# Designing an antibody Fv against a DUF4351 domain-containing protein

The target, a DUF4351 domain-containing protein from Gammaproteobacteria: MKTMLYERMQNWYRTAEANGKAKGEEIGEAKILVHMLEKKFGVLPASLRATIDHLDSEALLKCSEQLLTAKTVQDVFKAS

The starting Fv, numbered sequentially along each chain: VH: EVQLVESGGGLVQPGGSLRLSCAASGYTFTSYTIHWVRQAPGKGLEWIGGIDPKRGTAIFSPKFKGRFTISADTSKNTAYLQMNSLRAEDTAVYYCARVYRRTGFDYWGQGTLVTVSS VL: DIQMTQSPSSLSASVGDRVTITCRASSSIFQLKVHWYQQKPGKAPKLLIYSTSNLQSGVPSRFSGSRSGTDFTLTISSLQPEDFATYYCQQDFGPLTFGQGTKVEIK

The predicted pose of the binder on its target:
């Protein structure tokens, strides 16, 4: 009982730490993406900024790569 | 227990104004956005807009920009929909609903009826 | 802005039938997410599926969601008497939009 509870608590702590780090990285990645989009294409609609704020790290990195060749804001989010 | 309760609906004349309230309880109010969705009689669901109560920022469907505003009072755990220059086509049931990030509207209020009679 | 074209508008089915409902997105966004709701007359909508394929807590496992390209599908594997309702899809990229709904009726 003690061992199972201890392992459960350790799993909770590992999960919380990983989630906090991943969330912090996503926040930073989203801020950079919004900045670069606005520099290249101008002010973004509020609803699009809200969407970008909630993209995961994989999506944010993909958008950043597509920005290199994007001609429009839409090109950044299109599937290949 | 999560609850959202709309109030403030009723009968209003064309050109009038009405403020709807969405009282939230049972969760951390600032962790979720609150959105307003309406449904005209016999019709589908139509998103009006939403607010992030932590940031105080609202977003709107392009259709409703200018006539409707959305606000929140974090001291009362309540969101508001201010509707101005009402028309007959604004007759609908108005729902509030919450969402965490991009995970869909998991809790809805019961709805409040707004009737705009000409 | 992304429009969702939902089909069919209505269907008639019997208890035990397999039912599929489709929403087609107007754009090919790689991180597009679609949520599905059930609504019964006089009631608020109820979330069934979130983020395309995740079953909401308390929803029976006969409900499932999937994506193929721009087509998003809700499937009810064996229709039950309590499943006769109207179903809506909703996307959340940029301004939120709903499909027009699918009414599932008793045959």
């Amino acid at each position: 009982m003690k061992t199972m509870l201890y392992e459960r608590m350790q799993n909770w702590y590992r999960t919380a730490e990983a989630n906090g780090k991943a969330k912090g990285e996503e926040i930073g990645e989203a801020k950079i993406l919004v900045h670069m989009l606005e520099k290249k294409f101008g002010v973004l609609p509020a609803s699009l900024r809200a969407t970008i704020d909630h993209l995961d790290s994989e999506a944010l990195l993909k958008c950043s790569e597509q920005l290199l060749t994007a001609k429009t804001v839409q090109d950044v989010f299109k599937a290949s | 227990e999560v609850q959202l309760v709309e109030s403030g609906g009723g009968l209003v004349q064309p050109g009038g104004s009405l403020r709807l309230s969405c009282a939230a309880s049972g969760y951390t109010f600032t962790s979720y956005t609150i959105h307003w969705v309406r449904q005209a009689p016999g019709k589908g669901l139509e998103w009006i807009g939403g607010i992030d109560p932590k940031r105080g920022t609202a977003i709107f469907s392009p259709k409703f920009k200018g006539r409707f505003t959305i606000s929140a009072d974090t001291s009362k755990n309540t969101a508001y929909l201010q509707m101005n220059s009402l028309r007959a086509e604004d007759t609908a049931v108005y729902y509030c609903a919450r969402v965490y990030r991009r995970t869909g509207f998991d809790y809805w209020g019961q709805g409040t009826l707004v009737t705009v009679s000409s | 802005d992304i429009q969702m074209t939902q089909s069919p508008s209505s269907l008639s089915a019997s208890v035990g039938d397999r039912v599929t409902i489709t929403c087609r997105a107007s754009s090919s966004i790689f991180q597009l997410k679609v949520h599905w709701y059930q609504q019964k007359p006089g009631k608020a909508p109820k979330l069934l599926i979130y983020s395309t394929s995740n079953l909401q807590s308390g929803v029976p496992s006969r409900f499932s969601g999937s994506r193929s390209g721009t087509d998003f599908t809700l499937t009810i594997s064996s229709l039950q008497p309590e499943d006769f309702a109207t179903y809506y899809c909703q996307q959340d990229f940029g301004p939120l939009t709903f499909g027009q709904g699918t009414k599932v009726e008793i045959k």

All structures and binding effects here are computer predictions, not measurements.

## The heavy-chain loops and CDR-L1

Are VH Arg101Phe and VL Phe30Gln worth making together? Probably not: predicted binding falls sharply, and the starting Fv remains the working design. Arg101, in CDR-H3, forms a salt bridge with target Glu26, while Phe30, in CDR-L1, lies against target Ala59, Lys62, Cys63 and Phe77 to Ala79. The variant has no reliable pose, and either substitution could be responsible.

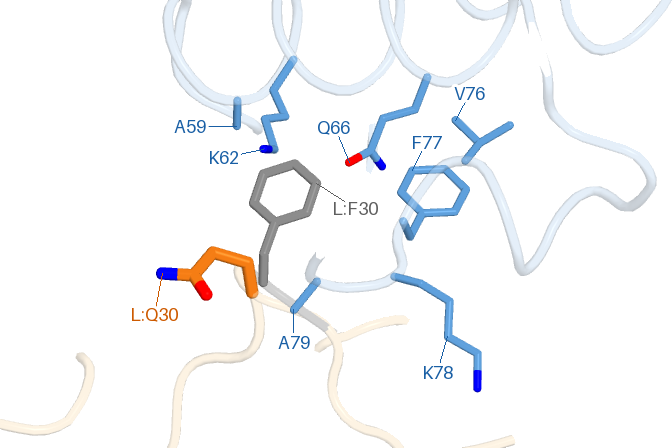
VL Phe30Gln laid onto the earlier pose near target Ala59, Lys62 and Phe77, with the old side chain grey, the new one orange and target residues blue. Dashes in these pictures mark polar contacts in a single prediction; the text goes by what most predictions agree on, which may be fewer bonds.

How do VH Arg101Thr and VL Gln31His affect the bound state? It is predicted to be greatly destabilised. Threonine cannot reproduce the salt bridge, and histidine replaces a flexible side chain touching target Leu55 and Ala59. No dependable pose emerges to separate their effects.

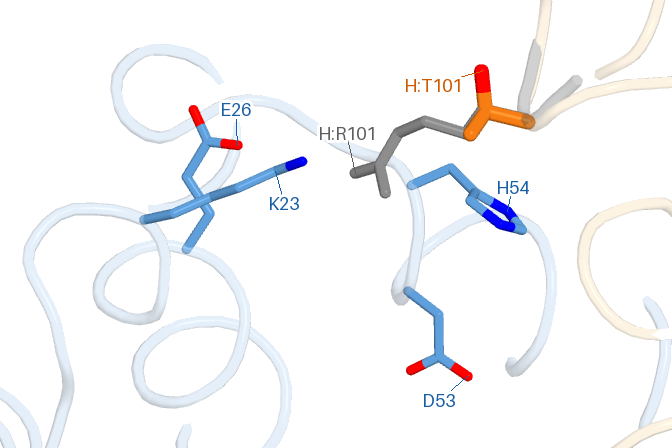
VH Arg101Thr with target Lys23, Glu26, Asp53 and His54.

Do VH Arg55Lys and VL Leu96His improve on the working design? Yes, predicted binding improves, and both are carried forward. Lysine preserves the CDR-H2 salt bridge to target Asp53, while neither residue at VL 96 makes steady contact. These contacts do not explain the gain.

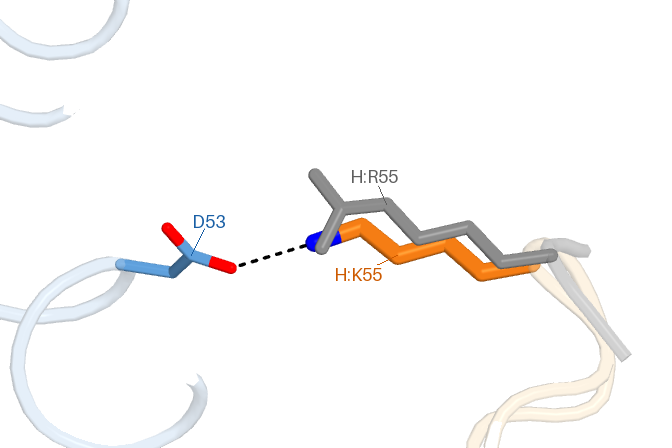
VH Arg55Lys with target Asp53.

Is it worth trying VH Arg101Ser with VL Ser28Met? Probably not, as binding is predicted to weaken. Arg101 now only rests against target His54, as serine also does. Met28 keeps the backbone hydrogen bond to target Ala79 and adds packing there, so the contacts offer no clear cause.

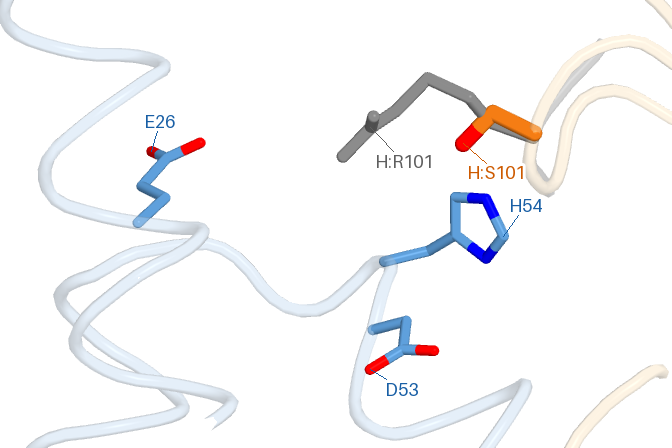
VH Arg101Ser with target Glu26, Asp53 and His54.

What do VH Thr103Arg and VL Gln31Phe do to the bound state? They are predicted to stabilise it, and both join the working design. VH 103 has no steady contact before or after. Phe31 keeps glutamine's partners, target Leu55 and Ala59, and adds Thr51, Cys63 and Phe77. An aromatic ring plausibly suits this largely nonpolar patch, though this round cannot apportion the credit.

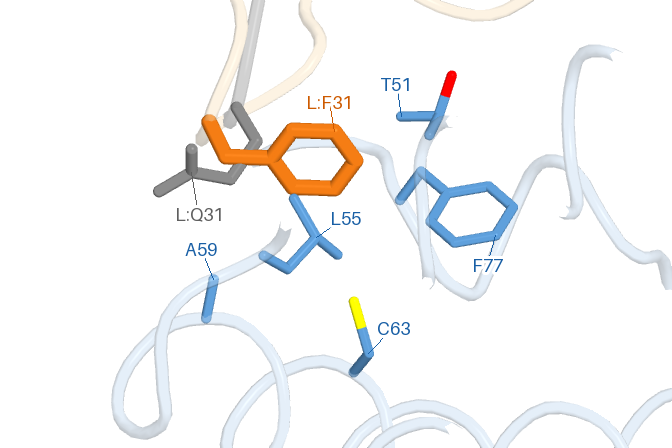
VL Gln31Phe with target Thr51, Leu55, Ala59, Cys63 and Phe77.

## Around the target's C-terminal end

Does the version with VL Ile29Met and VL Asp92Gly bind better? No, predicted binding declines steeply. Ile29 sits against target Phe77, while Asp92, in CDR-L3, only grazes target Thr51. Both replacements are more flexible and might loosen the loops, but there is no credible pose to check.

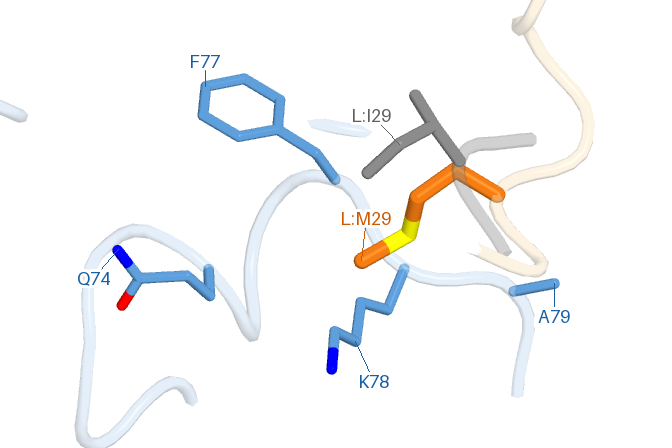
VL Ile29Met laid onto the earlier pose near target Phe77, Lys78 and Ala79.

Would VH Tyr100Glu with VL Ser28Trp pay off? Probably not; weaker binding is expected. Glu100 loses tyrosine's faint touch on target Lys23 and forms no steady salt bridge in its place. Trp28, like methionine earlier, keeps the backbone bond and adds packing against target Ala79, without a net benefit.

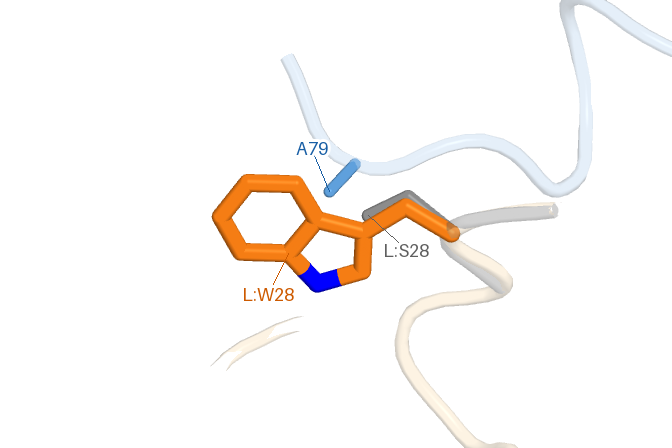
VL Ser28Trp with target Ala79.

How does the bound state respond to VL Ser27Thr and VL Ile29Ser? It is strongly destabilised in the model. Position 27 loses a marginal contact with target Lys78, and Ser29 trades packing on target Phe77 for a hydrogen bond to its backbone. Despite some new packing nearby, the backbone bonds from VL Ser28 to target Ala79 and VL Phe30 to target Phe77 both vanish. Isoleucine may hold this loop in register.

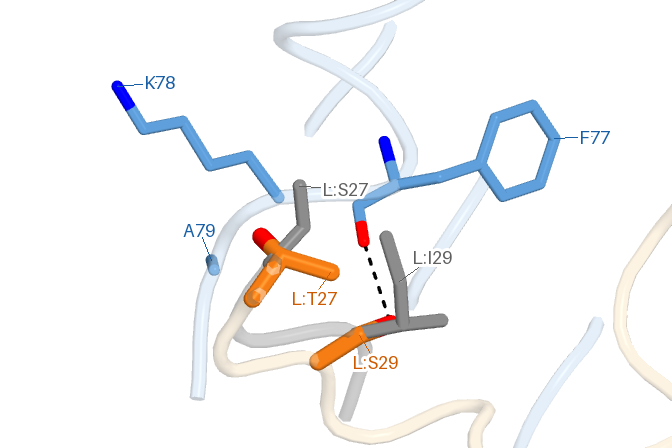
VL Ile29Ser and Ser27Thr with target Phe77, Lys78 and Ala79.

Does VL Phe30Gln alone improve binding? No, a large decline is predicted. Glutamine keeps the backbone bond to target Phe77 and gains hydrogen bonds to Gln66 and the Lys78 backbone. However, it gives up packing on Ala59, Lys62, Cys63 and Phe77, and VL Phe31 loses target Thr51. Polar bonds, which compete with water, apparently cannot replace the ring's broad nonpolar contact.

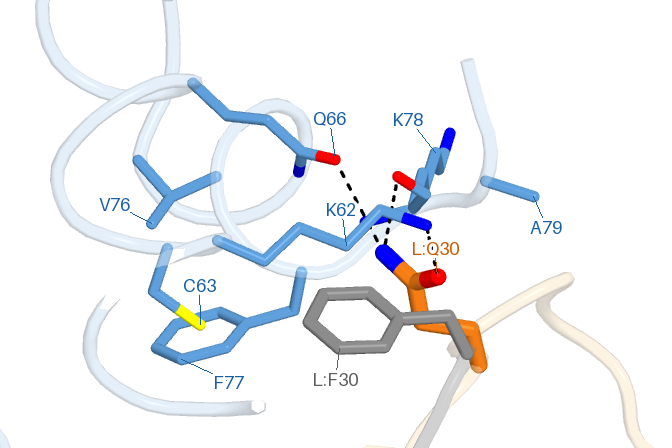
VL Phe30Gln with target Lys62, Cys63, Gln66, Phe77 and Lys78.

## The His54 region and the neighbouring CDR-L1 site

Is there a case for VH Arg102Gln with VL Gly94Gln? Probably not: computed binding drops sharply. Gln102 extends arginine's contact with target His54 to Leu55 and Asp56, while Gln94 touches His54 but loses glycine's backbone hydrogen bond to target Thr51. The pose shifts, bringing CDR-H3 onto target Lys23 and Glu26 and pulling VH Ile59 off Ala46, Ser47 and Ala50. The new contacts seem a poor exchange.

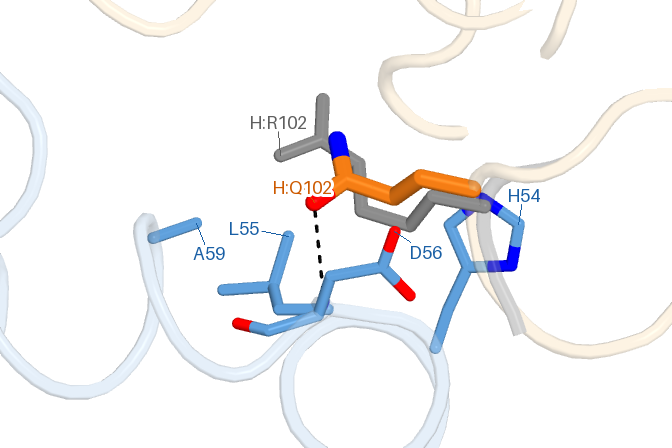
VH Arg102Gln with target His54, Leu55 and Asp56, the old binder laid onto the new pose.

What is the impact of VL Ser28Ile on the bound state? It is predicted to be destabilised. Isoleucine retains the backbone bond to target Ala79 and adds packing, as methionine and tryptophan did. This time the mutation stands alone, suggesting that greasy bulk is unhelpful here, although the contacts do not show why.

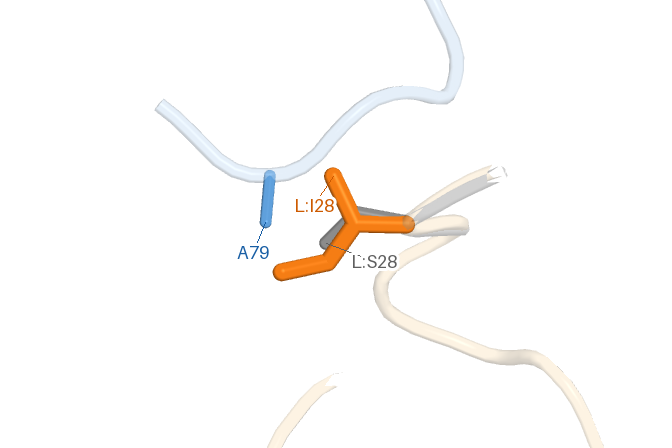
VL Ser28Ile with target Ala79.

Compared with the working design, does VH Thr33Glu bind better? Yes, predicted binding improves, and the mutation is kept. Threonine, in CDR-H1, makes no steady contact, and glutamate only brushes target His54. However, VH Arg101 gains a hydrogen bond to the His54 backbone, so the acid may help indirectly by positioning that arginine.

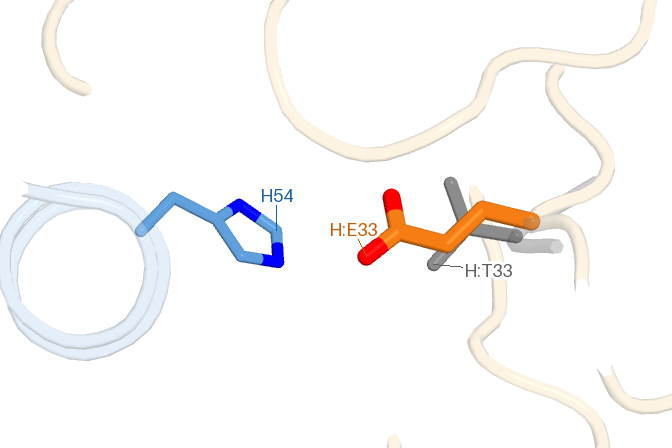
VH Thr33Glu with target His54.

## The light chain's aromatic pair

Is VL Phe30Leu worthwhile? Probably not; binding is predicted to fall a long way. Leucine keeps the backbone bond but no longer packs against target Ala59, Cys63 or Phe77. Neighbouring VL Phe31 gains target Lys62 but loses Thr51, Leu55 and Phe77. Hydrophobicity alone seems insufficient: the two rings appear to seat together.

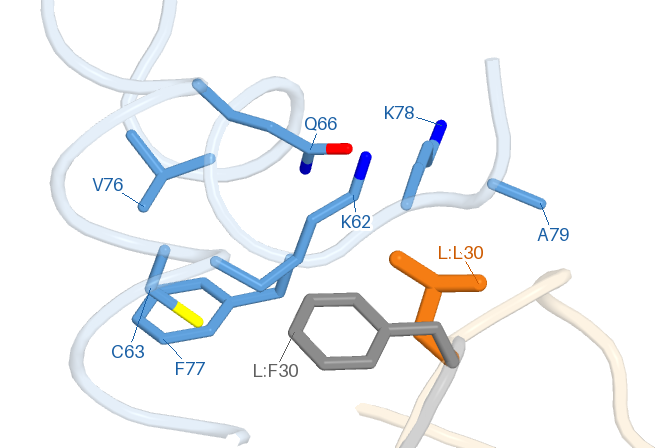
VL Phe30Leu with target Lys62, Cys63, Phe77, Lys78 and Ala79.

How does VL Phe31Trp change the bound state? It is predicted to be severely destabilised, with no trustworthy pose. Phenylalanine fits among target Thr51, Leu55, Ala59, Cys63 and Phe77, and the larger indole may not fit that space.

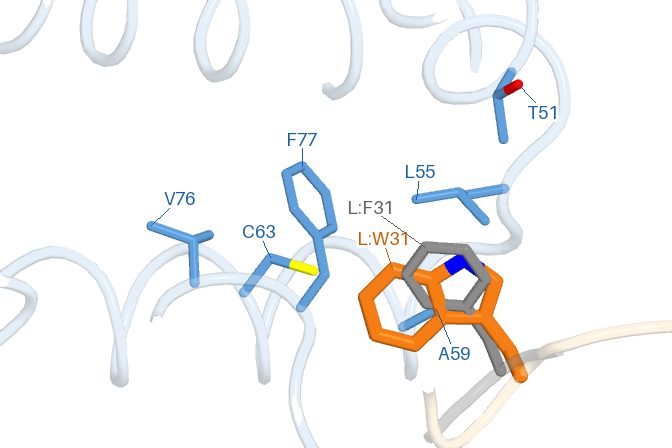
VL Phe31Trp with target Thr51, Leu55, Ala59, Cys63 and Phe77.

## The helix from Ala46 to His54 and its surroundings

Do VH Ile59Tyr and VL Ile29Thr strengthen binding? No, predicted binding is far poorer, and no convincing pose forms. Ile59 lies against target Ala46, Ser47 and Ala50, where tyrosine may be too bulky. Thr29 makes the contact point for target Phe77 smaller and more polar. Either could be the cause.

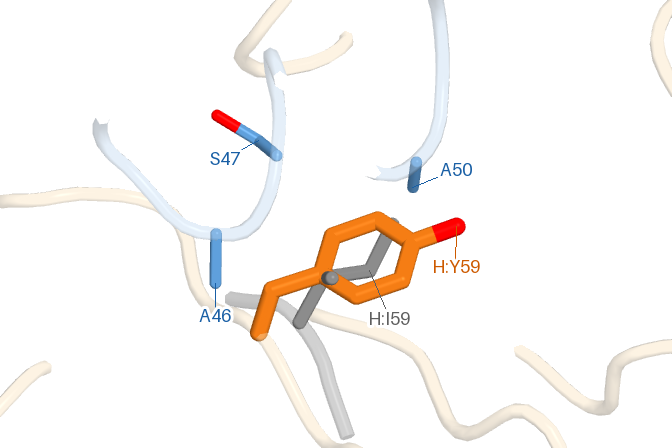
VH Ile59Tyr with target Ala46, Ser47 and Ala50.

Is VL Gly94Tyr worth making? Probably not, since a large loss of binding is predicted. Tyrosine keeps the backbone bond to target Thr51 and adds packing on Ser47, Ala50, Thr51 and His54. Yet VH Lys55 loses its salt bridge to target Asp53, and VH Arg101 loses its hold on His54. As in the round with glutamine here, a side chain seems to displace heavy-chain contacts.

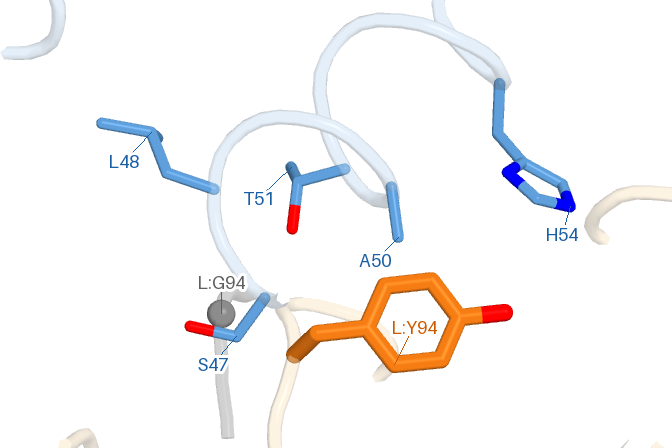
VL Gly94Tyr with target Ser47, Ala50, Thr51 and His54.

What happens to the bound state with VL Phe31Thr? The model predicts destabilisation. Of the ring's partners, threonine retains only target Leu55. VL Ile29 picks up target Lys78, but VH Arg101 loses its bond to the His54 backbone. Threonine probably leaves the patch underfilled.

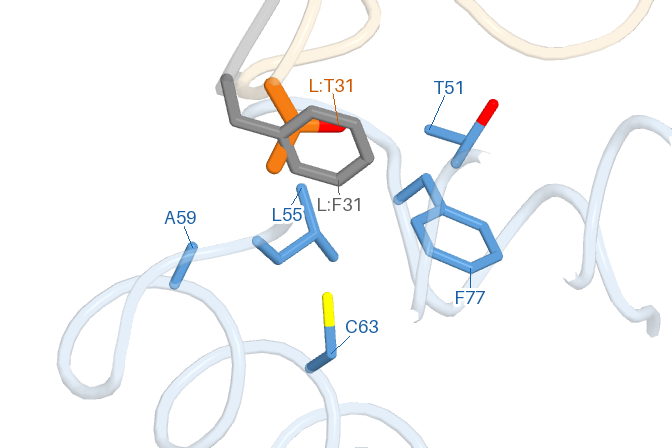
VL Phe31Thr with target Thr51, Leu55, Ala59, Cys63 and Phe77.

Do VH Ala58Trp and VH Arg101Gln beat the working design? No, predicted binding declines. Trp58 only skims target Ala46, as alanine does. Gln101 removes a positive charge near target Lys23 and still touches His54, but loses the hydrogen bond to its backbone. That loss may outweigh the relieved repulsion, though tryptophan could also contribute.

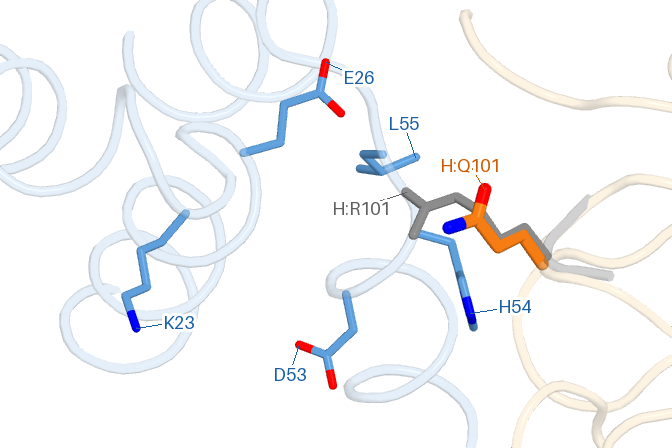
VH Arg101Gln with target Lys23, Glu26 and His54.

## What the target asks of a binder

The best design carries VH Thr33Glu, Arg55Lys and Thr103Arg, with VL Gln31Phe and Leu96His. Its modelled interface is confident, and it is predicted to bind far better than the start.

Its sequence: VH: EVQLVESGGGLVQPGGSLRLSCAASGYTFTSYEIHWVRQAPGKGLEWIGGIDPKKGTAIFSPKFKGRFTISADTSKNTAYLQMNSLRAEDTAVYYCARVYRRRGFDYWGQGTLVTVSS VL: DIQMTQSPSSLSASVGDRVTITCRASSSIFFLKVHWYQQKPGKAPKLLIYSTSNLQSGVPSRFSGSRSGTDFTLTISSLQPEDFATYYCQQDFGPHTFGQGTKVEIK

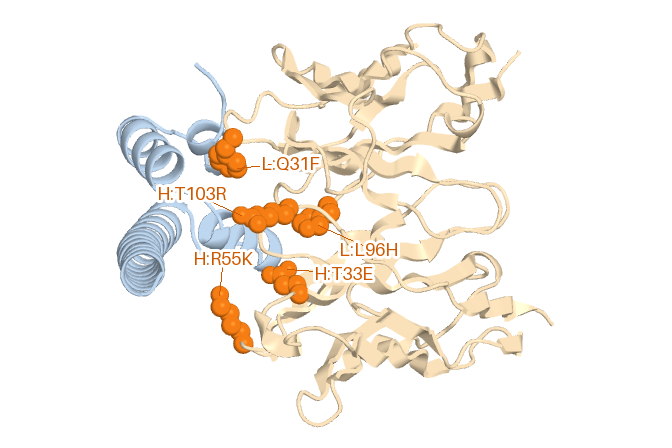
The whole final complex, with the target pale blue, the binder pale orange and side chains that differ from the start as orange spheres.

The predictions favour phenylalanines at VL 30 and 31, covering the patch around target Leu55, Ala59, Cys63 and Phe77. They also favour small Ser28 and Gly94 in VL, which bond through their backbones to target Ala79 and Thr51. VL Phe93 and Pro95 add packing but were never varied.

In VH, the favoured arrangement has Glu33 near target His54, Arg101 and Arg102 against it, Lys55 paired with target Asp53, and compact Ile59 against Ala46, Ser47 and Ala50. VL Ile29 supplies nonpolar contact with target Phe77. Apart from Glu33, these residues were changed only in pairs, so their individual roles are less certain.

The predictions argue against polar or smaller replacements for either ring, tryptophan at VL 31, and bulk at VL 28 or 94. Extra contacts are a poor bargain when they displace the packing and hydrogen bonds already in place.